Engineer: This site on heat shock protein HspQ mixes aromatic and aliphatic side chains with charged ones, many on loops. How does a small binder cover the greasy parts without stranding a charge away from water?

The target is: MVSTMKTAKFAIGQVVRHRLFPFRGIIFDVDPQFANTDEWYEAIPADVRPRKDQPFYHLLAENAETEYIAYVSEQNLLEDQSGEPVRHPQIKEMFDKKPDGRYAPKRQSRH

The starting minibinder is: EQEREEREFIRFARRFARSIIRTLRRLFGDEDFRVWMRIVFRIEDGKRRIYALIAVRRPGEWPIDIIILFLNSVRRRR

Predicted complex (target, then binder):
Amino acid sequence: MVSTMKTAKFAIGQVVRHRLFPFRGIIFDVDPQFANTDEWYEAIPADVRPRKDQPFYHLLAENAETEYIAYVSEQNLLEDQSGEPVRHPQIKEMFDKKPDGRYAPKRQSRH
Amino acid sequence: EQEREEREFIRFARRFARSIIRTLRRLFGDEDFRVWMRIVFRIEDGKRRIYALIAVRRPGEWPIDIIILFLNSVRRRR
């Protein structure tokens, strides 16, 4: 196969933090490579444009001020080993918190 | 109503970008770094949605350290 299939470092339900900035989140989806449109990608100035050929993660994210949804490249994420819960209102809708502190995705409707 | 929600989202995105700048100054002093932000509107499933694209670069690093954050529409805040 000509295109590279990258193995993601992080998994759904894992808590990650940004390597530089004070926010963190729970991964609720993973794209194996940048999945937004080329129009958006090319709108980012070339000198600050991320590489497309890495995993991108959808986060239920928080910072000290508020909660939001973030889409962050793998190169900017680290495992969050703090053990502290993430405070995002959608977590209860999407995850069950396990006794060991991990988050497991809720089972979807099963037809 | 949609205009109010969009204004709230833009305000949040601007605060987020300023928070990034403050963080960089706190960690690295007066280094010349770049924070870029653009508000983008897109029609998805017949609905108009608003996003903030934010990119950040620290000078002197190779390769460039880039953060890309996408924010969905501001929901229900209160």
């Amino acid at each position: 196969m000509v295109s590279t299939m990258k193995t993601a470092k992080f998994a759904i339900g894992q808590v990650v933090r940004h390597r530089l900035f004070p926010f963190r989140g729970i991964i609720f989806d993973v794209d194996p490579q940048f999945a937004n449109t080329d129009e958006w990608y090319e709108a980012i100035p070339a000198d600050v444009r991320p590489r497309k050929d890495q995993p991108f993660y959808h986060l239920l994210a928080e910072n000290a001020e508020t909660e939001y949804i973030a889409y962050v490249s793998e190169q900017n994420l680290l495992e969050d080993q703090s053990g502290e819960p993430v405070r995002h209102p959608q977590i209860k809708e999407m995850f069950d918190k396990k006794p060991d502190g991990r988050y497991a995705p809720k089972r979807q409707s099963r037809h | 109503e949609q205009e109010r929600e969009e204004r709230e989202f833009i305000r949040f995105a601007r605060r987020f970008a300023r928070s990034i700048i403050r963080t960089l100054r706190r960690l690295f002093g007066d280094e010349d770094f770049r924070v870029w932000m653009r508000i983008v509107f897109r029609i998805e499933d017949g609905k108009r949605r608003i996003y903030a694209l934010i990119a950040v670069r620290r000078p002197g690093e190779w390769p460039i350290d880039i953060i890309i954050l996408f924010l969905n529409s501001v929901r229900r805040r209160r």

Analyst: We can compare substitutions against the parent sequence, meaning the best design so far. All structures and binding effects here come from computation, not measurement.

Engineer: In which direction does W62E+D65L+F70P push predicted binding?

Analyst: Sharply upward, making this the parent sequence. Loop residue 62, previously without a stable partner, now forms a salt bridge with target R51 and a hydrogen bond to Q75. On the third strand, D65 only grazes target N76, whereas L65 nestles against F34, I44 and P50, plausibly a better home for hydrocarbon than charge. P70 gives up the contact with target W40. The pose also shifts, so no single substitution gets the credit.

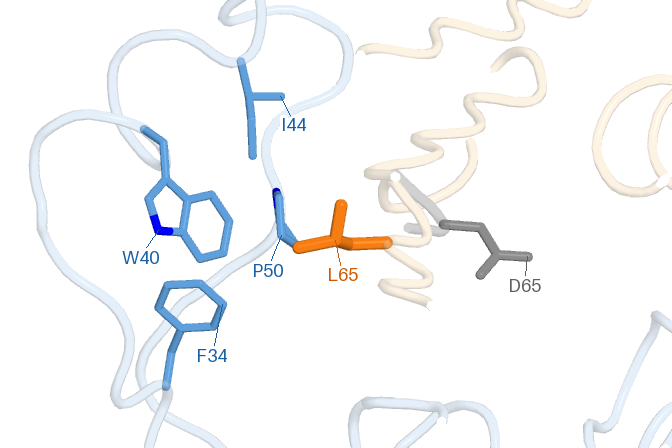
D65L near target F34, W40, I44 and P50, with the old binder overlaid on the new pose, the old side chain gray, the new orange and target residues blue. Throughout, dashed lines are the polar contacts of just the one model drawn; some don't hold up in repeat predictions, and the text doesn't count them.

Engineer: Say we put in I64R+L65I. Gain, loss, or no real change?

Analyst: A predicted loss. On the third strand, R64 keeps target N76, adding a hydrogen bond there and contact with L20, but I65 loses target F34. The new contacts may not repay the cost of confining arginine.

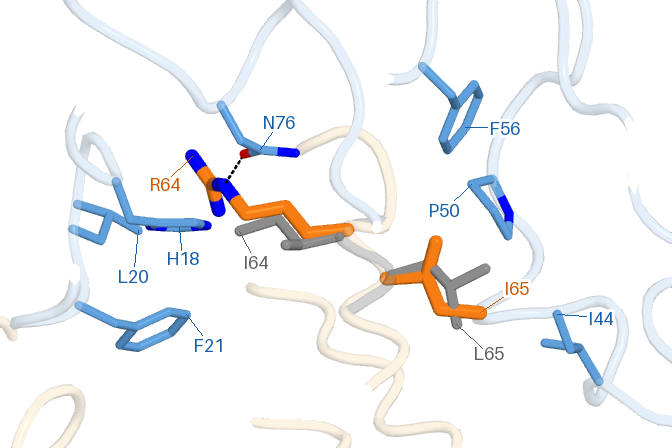
I64R+L65I beside target L20, I44, P50 and N76.

Engineer: How does R57H+E62G alter recognition of the target?

Analyst: Modelled recognition worsens greatly. Second-strand H57 still touches target V48 but loses arginine's hydrogen bond to the D47 backbone. G62 forfeits both polar links, to target R51 and Q75. Either substitution could be responsible.

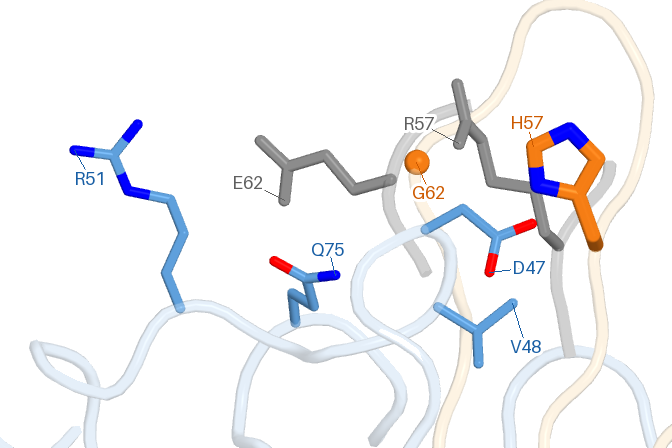
R57H+E62G with target D47, V48, R51 and Q75.

Engineer: Say whether T23W+R57Y raises binding.

Analyst: It doesn't; predicted binding falls steeply. Helix residue 23 trades target F21 for P22. Y57 hydrogen-bonds to target D47, but binder R34 loses its salt bridge there, perhaps leaving that acid poorly compensated.

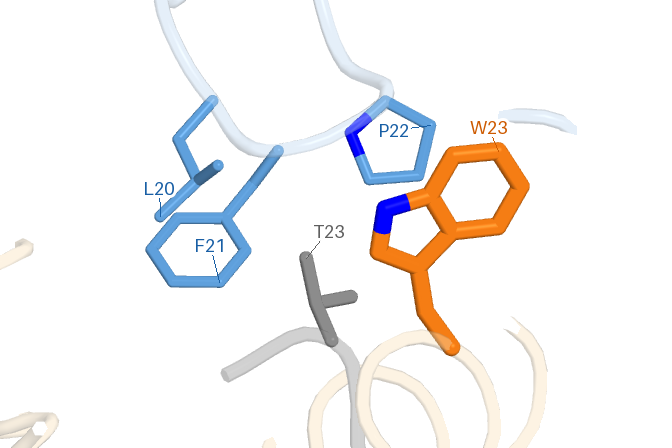
T23W near target L20, F21 and P22.

Engineer: Which way does L27R push binding?

Analyst: Nowhere much, in the prediction, so the parent sequence stands. The helix leucine only brushes target L20, while arginine hydrogen-bonds to its backbone. Binder L65 meanwhile loses target F34, possibly offsetting that bond.

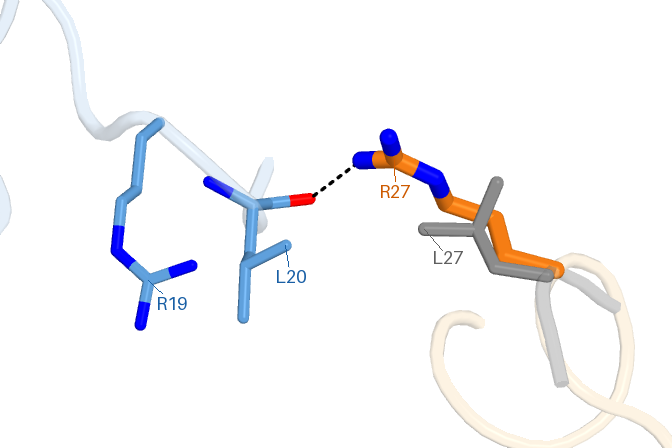
L27R beside target R19 and L20.

Engineer: Suppose we introduce R15Y+I68D+L71W. Gain, loss, or neither?

Analyst: A large predicted loss, with no reliable placement of the binder. In the parent sequence, R15 pairs with target E65, I68 lies against target Y68, and L71 meets H88 and P89. Aspartate on a hydrophobic strand contact is a reasonable suspect, but this step cannot isolate it.

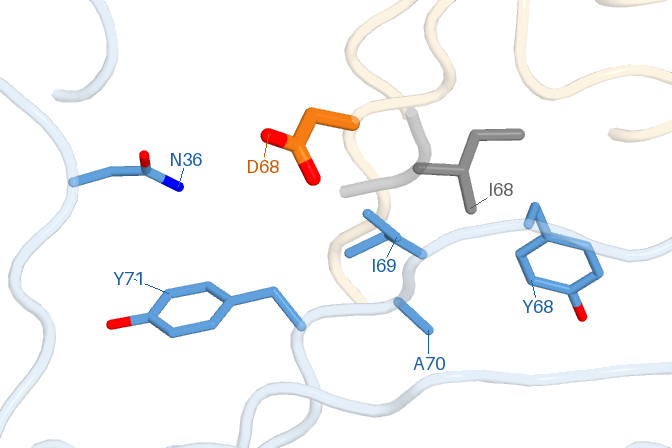
I68D with target Y68, I69, A70 and Y71.

Engineer: What does W36V+P63W+I66L do to recognition?

Analyst: It is predicted to worsen severely, and the bound arrangement becomes uncertain. Three nonpolar contacts change together: first-strand W36 with target I44 and P45, loop P63 with target V48 and R49, and third-strand I66 with target F21 and F23. Shape presumably matters as well as greasiness.

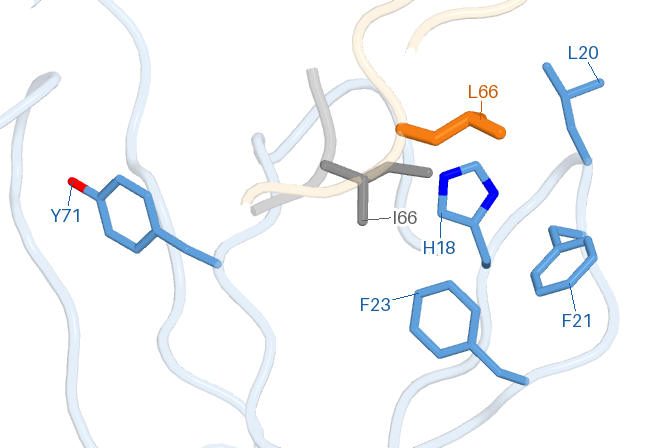
I66L near target H18, F21, F23 and Y71.

Engineer: Does T23V+W36S raise binding?

Analyst: No, it lowers predicted binding. V23 keeps target F21 and adds P22, but little S36 abandons target I44 and P45. Binder E62 also loses its salt bridge. New hydrogen bonds elsewhere apparently fail to compensate.

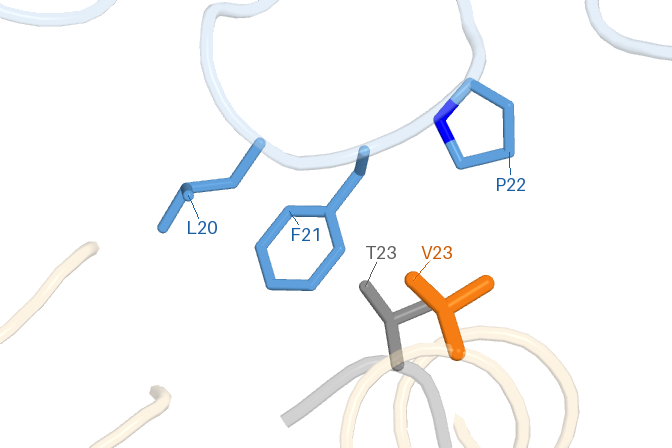
T23V beside target L20, F21 and P22.

Engineer: Where does R42A send binding?

Analyst: Computed binding stays about level. Shortening this first-strand residue removes its contact with target W40, which seems dispensable, perhaps because other binder residues also cover that ring.

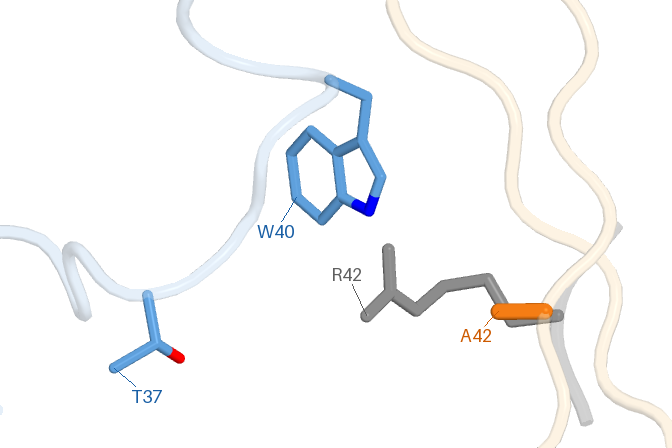
R42A with target T37 and W40.

Engineer: Say we engineer in V56Y. Gain, loss, or no real change?

Analyst: A predicted loss. This second-strand residue keeps target F21 and gains hydrogen bonds to H18 and N76, yet binder I66 loses its hold on F21. The larger ring may crowd its neighbour out.

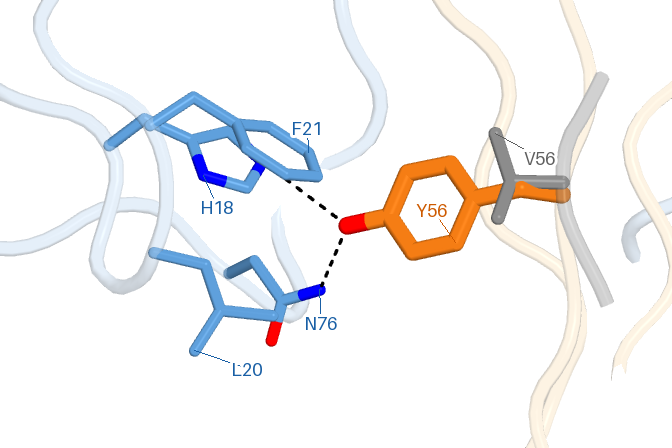
V56Y among target H18, L20, F21 and N76.

Engineer: How does A55Y+R77H alter recognition?

Analyst: Predicted recognition worsens greatly, leaving no trustworthy complex to inspect. Second-strand A55 sits against target V48, while loop R77 has no lasting partner. That suggests tyrosine overfills a tight space, though the effects aren't separated.

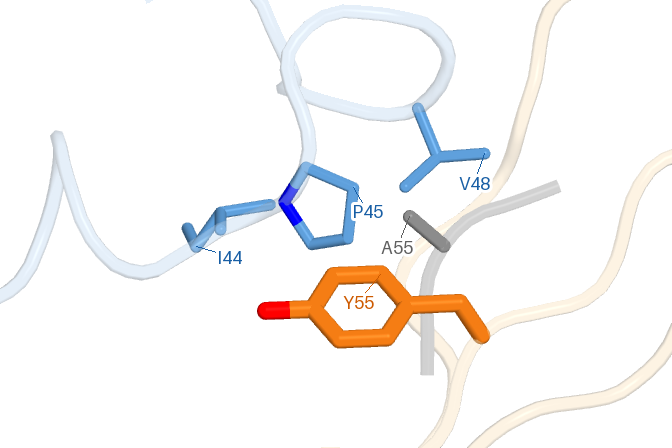
A55Y near target I44, P45 and V48.

Engineer: Say whether R15K+L53Y raises binding.

Analyst: It doesn't; the prediction is essentially flat. On the helix, lysine preserves the salt bridge to target E65. Second-strand Y53 retains target W40 and adds I44. Both seem to fill their predecessors' roles.

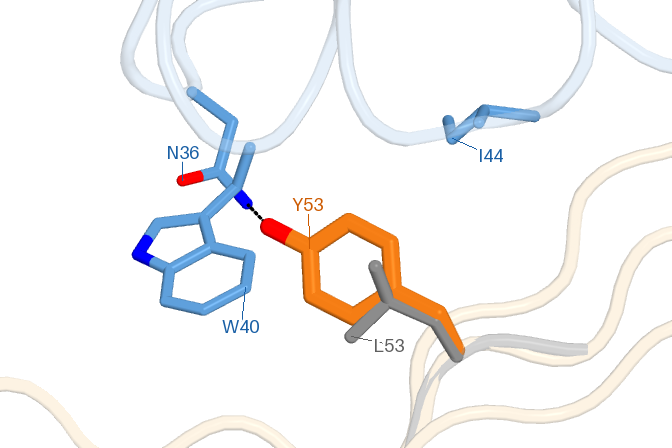
L53Y beside target N36, W40 and I44.

Engineer: In which direction does L53I push binding?

Analyst: It is expected to stay put. Isoleucine likewise keeps target W40 and reaches I44, while binder L65 loses target F34. Position 53 appears tolerant of different hydrophobic shapes. The parent sequence still carries only the first step's substitutions.

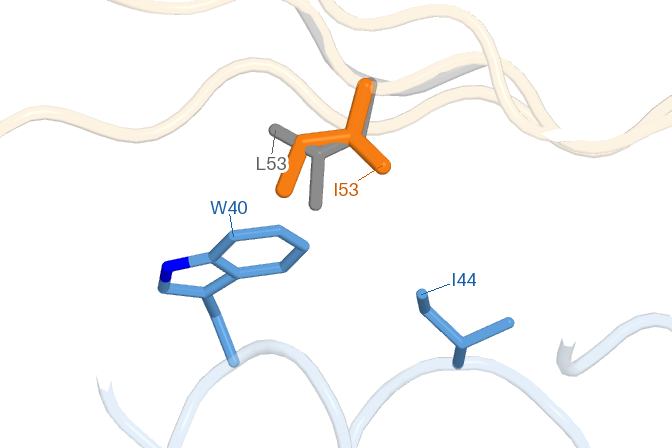
L53I with target W40 and I44.

Engineer: Suppose we make L71A. Gain, loss, or neither?

Analyst: A predicted gain, and it is carried forward. The smaller loop residue releases target H88 but keeps P89. Binder V74 now reaches target Q90, and binder R15 rests against E65. Less bulk may let the loop settle better.

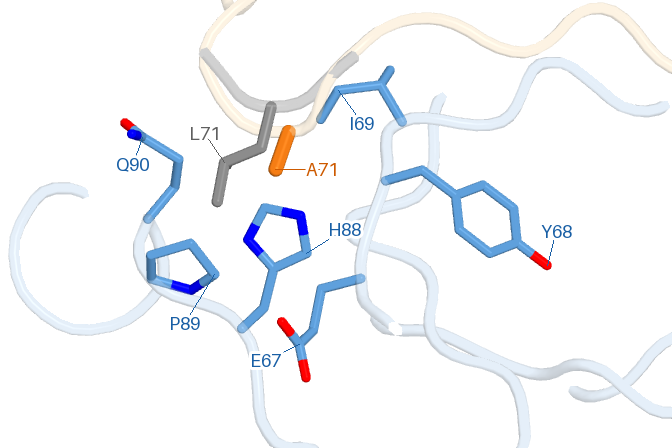
L71A near target H88, P89 and Q90.

Engineer: How does L65W affect recognition?

Analyst: Modelled recognition is about unchanged, so leucine stays. Tryptophan meets the same target residues, F34, I44 and P50. This patch apparently accommodates extra bulk without rewarding it.

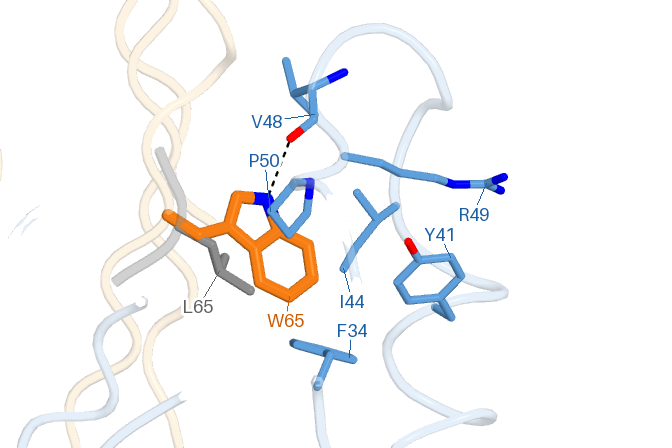
L65W among target F34, I44 and P50.

Engineer: Does L69S+R77Q raise binding?

Analyst: It does in the prediction, and both join the parent sequence. Third-strand S69 keeps the backbone hydrogen bond to target I69 but sheds leucine's packing. Q77 drops arginine's glancing contacts with target S109 and H111, and binder I67 loses target F34. These contacts don't explain the improvement.

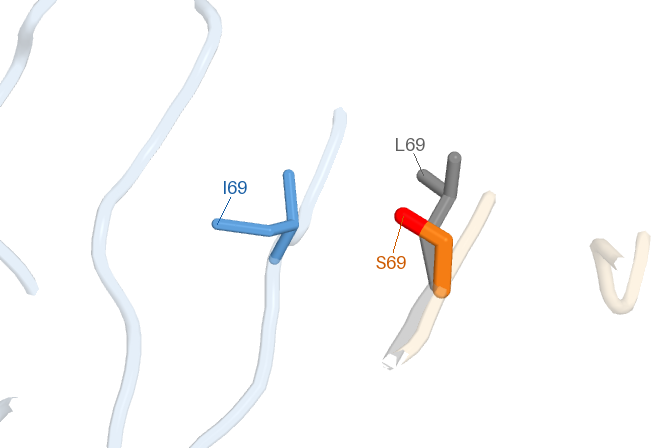
L69S beside target I69.

Engineer: Which way does I68L move binding?

Analyst: Predicted binding hardly moves, so isoleucine stays. Both isomers lie against target Y68 and A70, apparently serving equally well. Binder E62 gains a hydrogen bond to target Q54 without evident benefit.

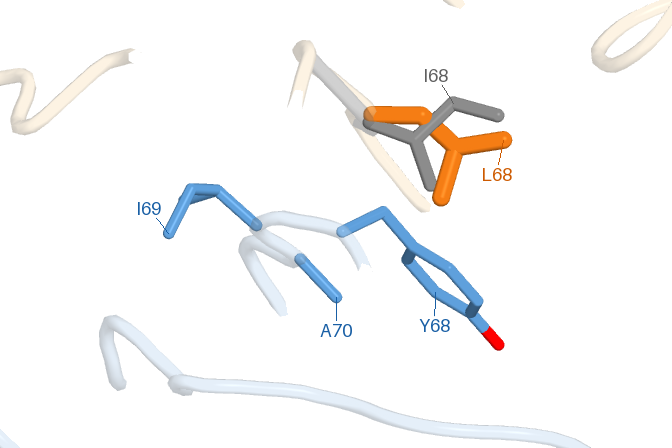
I68L with target Y68, I69 and A70.

Engineer: Say we introduce I20K+P63M+I67L. Gain, loss, or no real change?

Analyst: A large predicted loss. Each keeps its target partners and adds more: P22 for K20, P50 and Q75 for M63, and W40 for L67. However, binder T23 and L24 both lose target F21. Lysine's charge may unsettle the helix beside that ring, though the other substitutions could contribute.

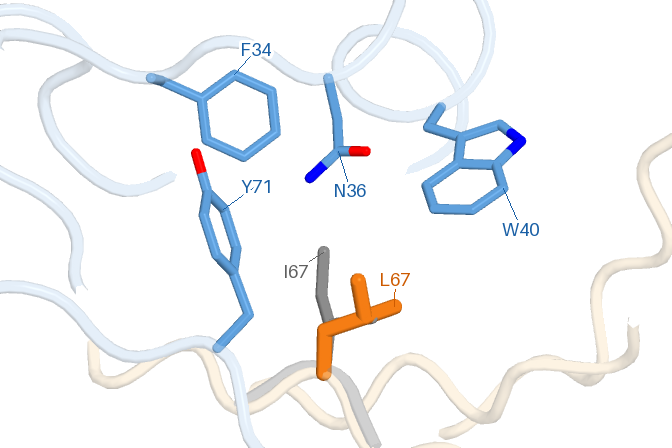
I67L near target F34, N36, W40 and Y71.

Engineer: Which design comes out best overall?

Analyst: The one carrying W62E+D65L+L69S+F70P+L71A+R77Q, predicted to bind far better than the start, with a confidently modelled interface.

Its sequence is: EQEREEREFIRFARRFARSIIRTLRRLFGDEDFRVWMRIVFRIEDGKRRIYALIAVRRPGEEPILIIISPANSVRRQR

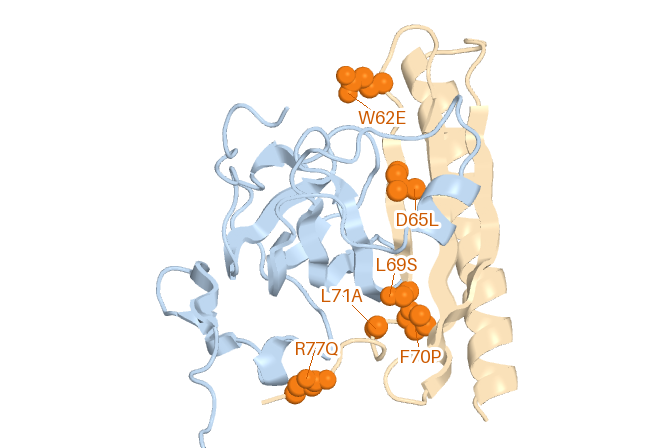
The whole final complex, with the target pale blue, the binder pale orange and side chains that differ from the start as orange spheres.

Engineer: So what does this target want from a binder?

Analyst: The predictions favor a broad hydrophobic face around a paired strand. Binder I67 and S69 make backbone hydrogen bonds to target Y71 and I69. Binder F16, I20, L24, V56 and I66 cover the target's F21 and F23 patch, while binder W36 and leucine or tryptophan at 65 cover the region around target I44. Either isoleucine or leucine suits binder position 68.

Around that face, they favor matched polar partners: binder R34 and R57 at target D47, binder E62 at target R51 and Q75, and a positive residue at 15 for target E65. Binder positions 27, 42 and 53 allow some variation, whereas 56, 71 and probably 55 do better small. The likely things to avoid are charge within the greasy patches, rings in tight spaces, and extra contacts that displace existing packing.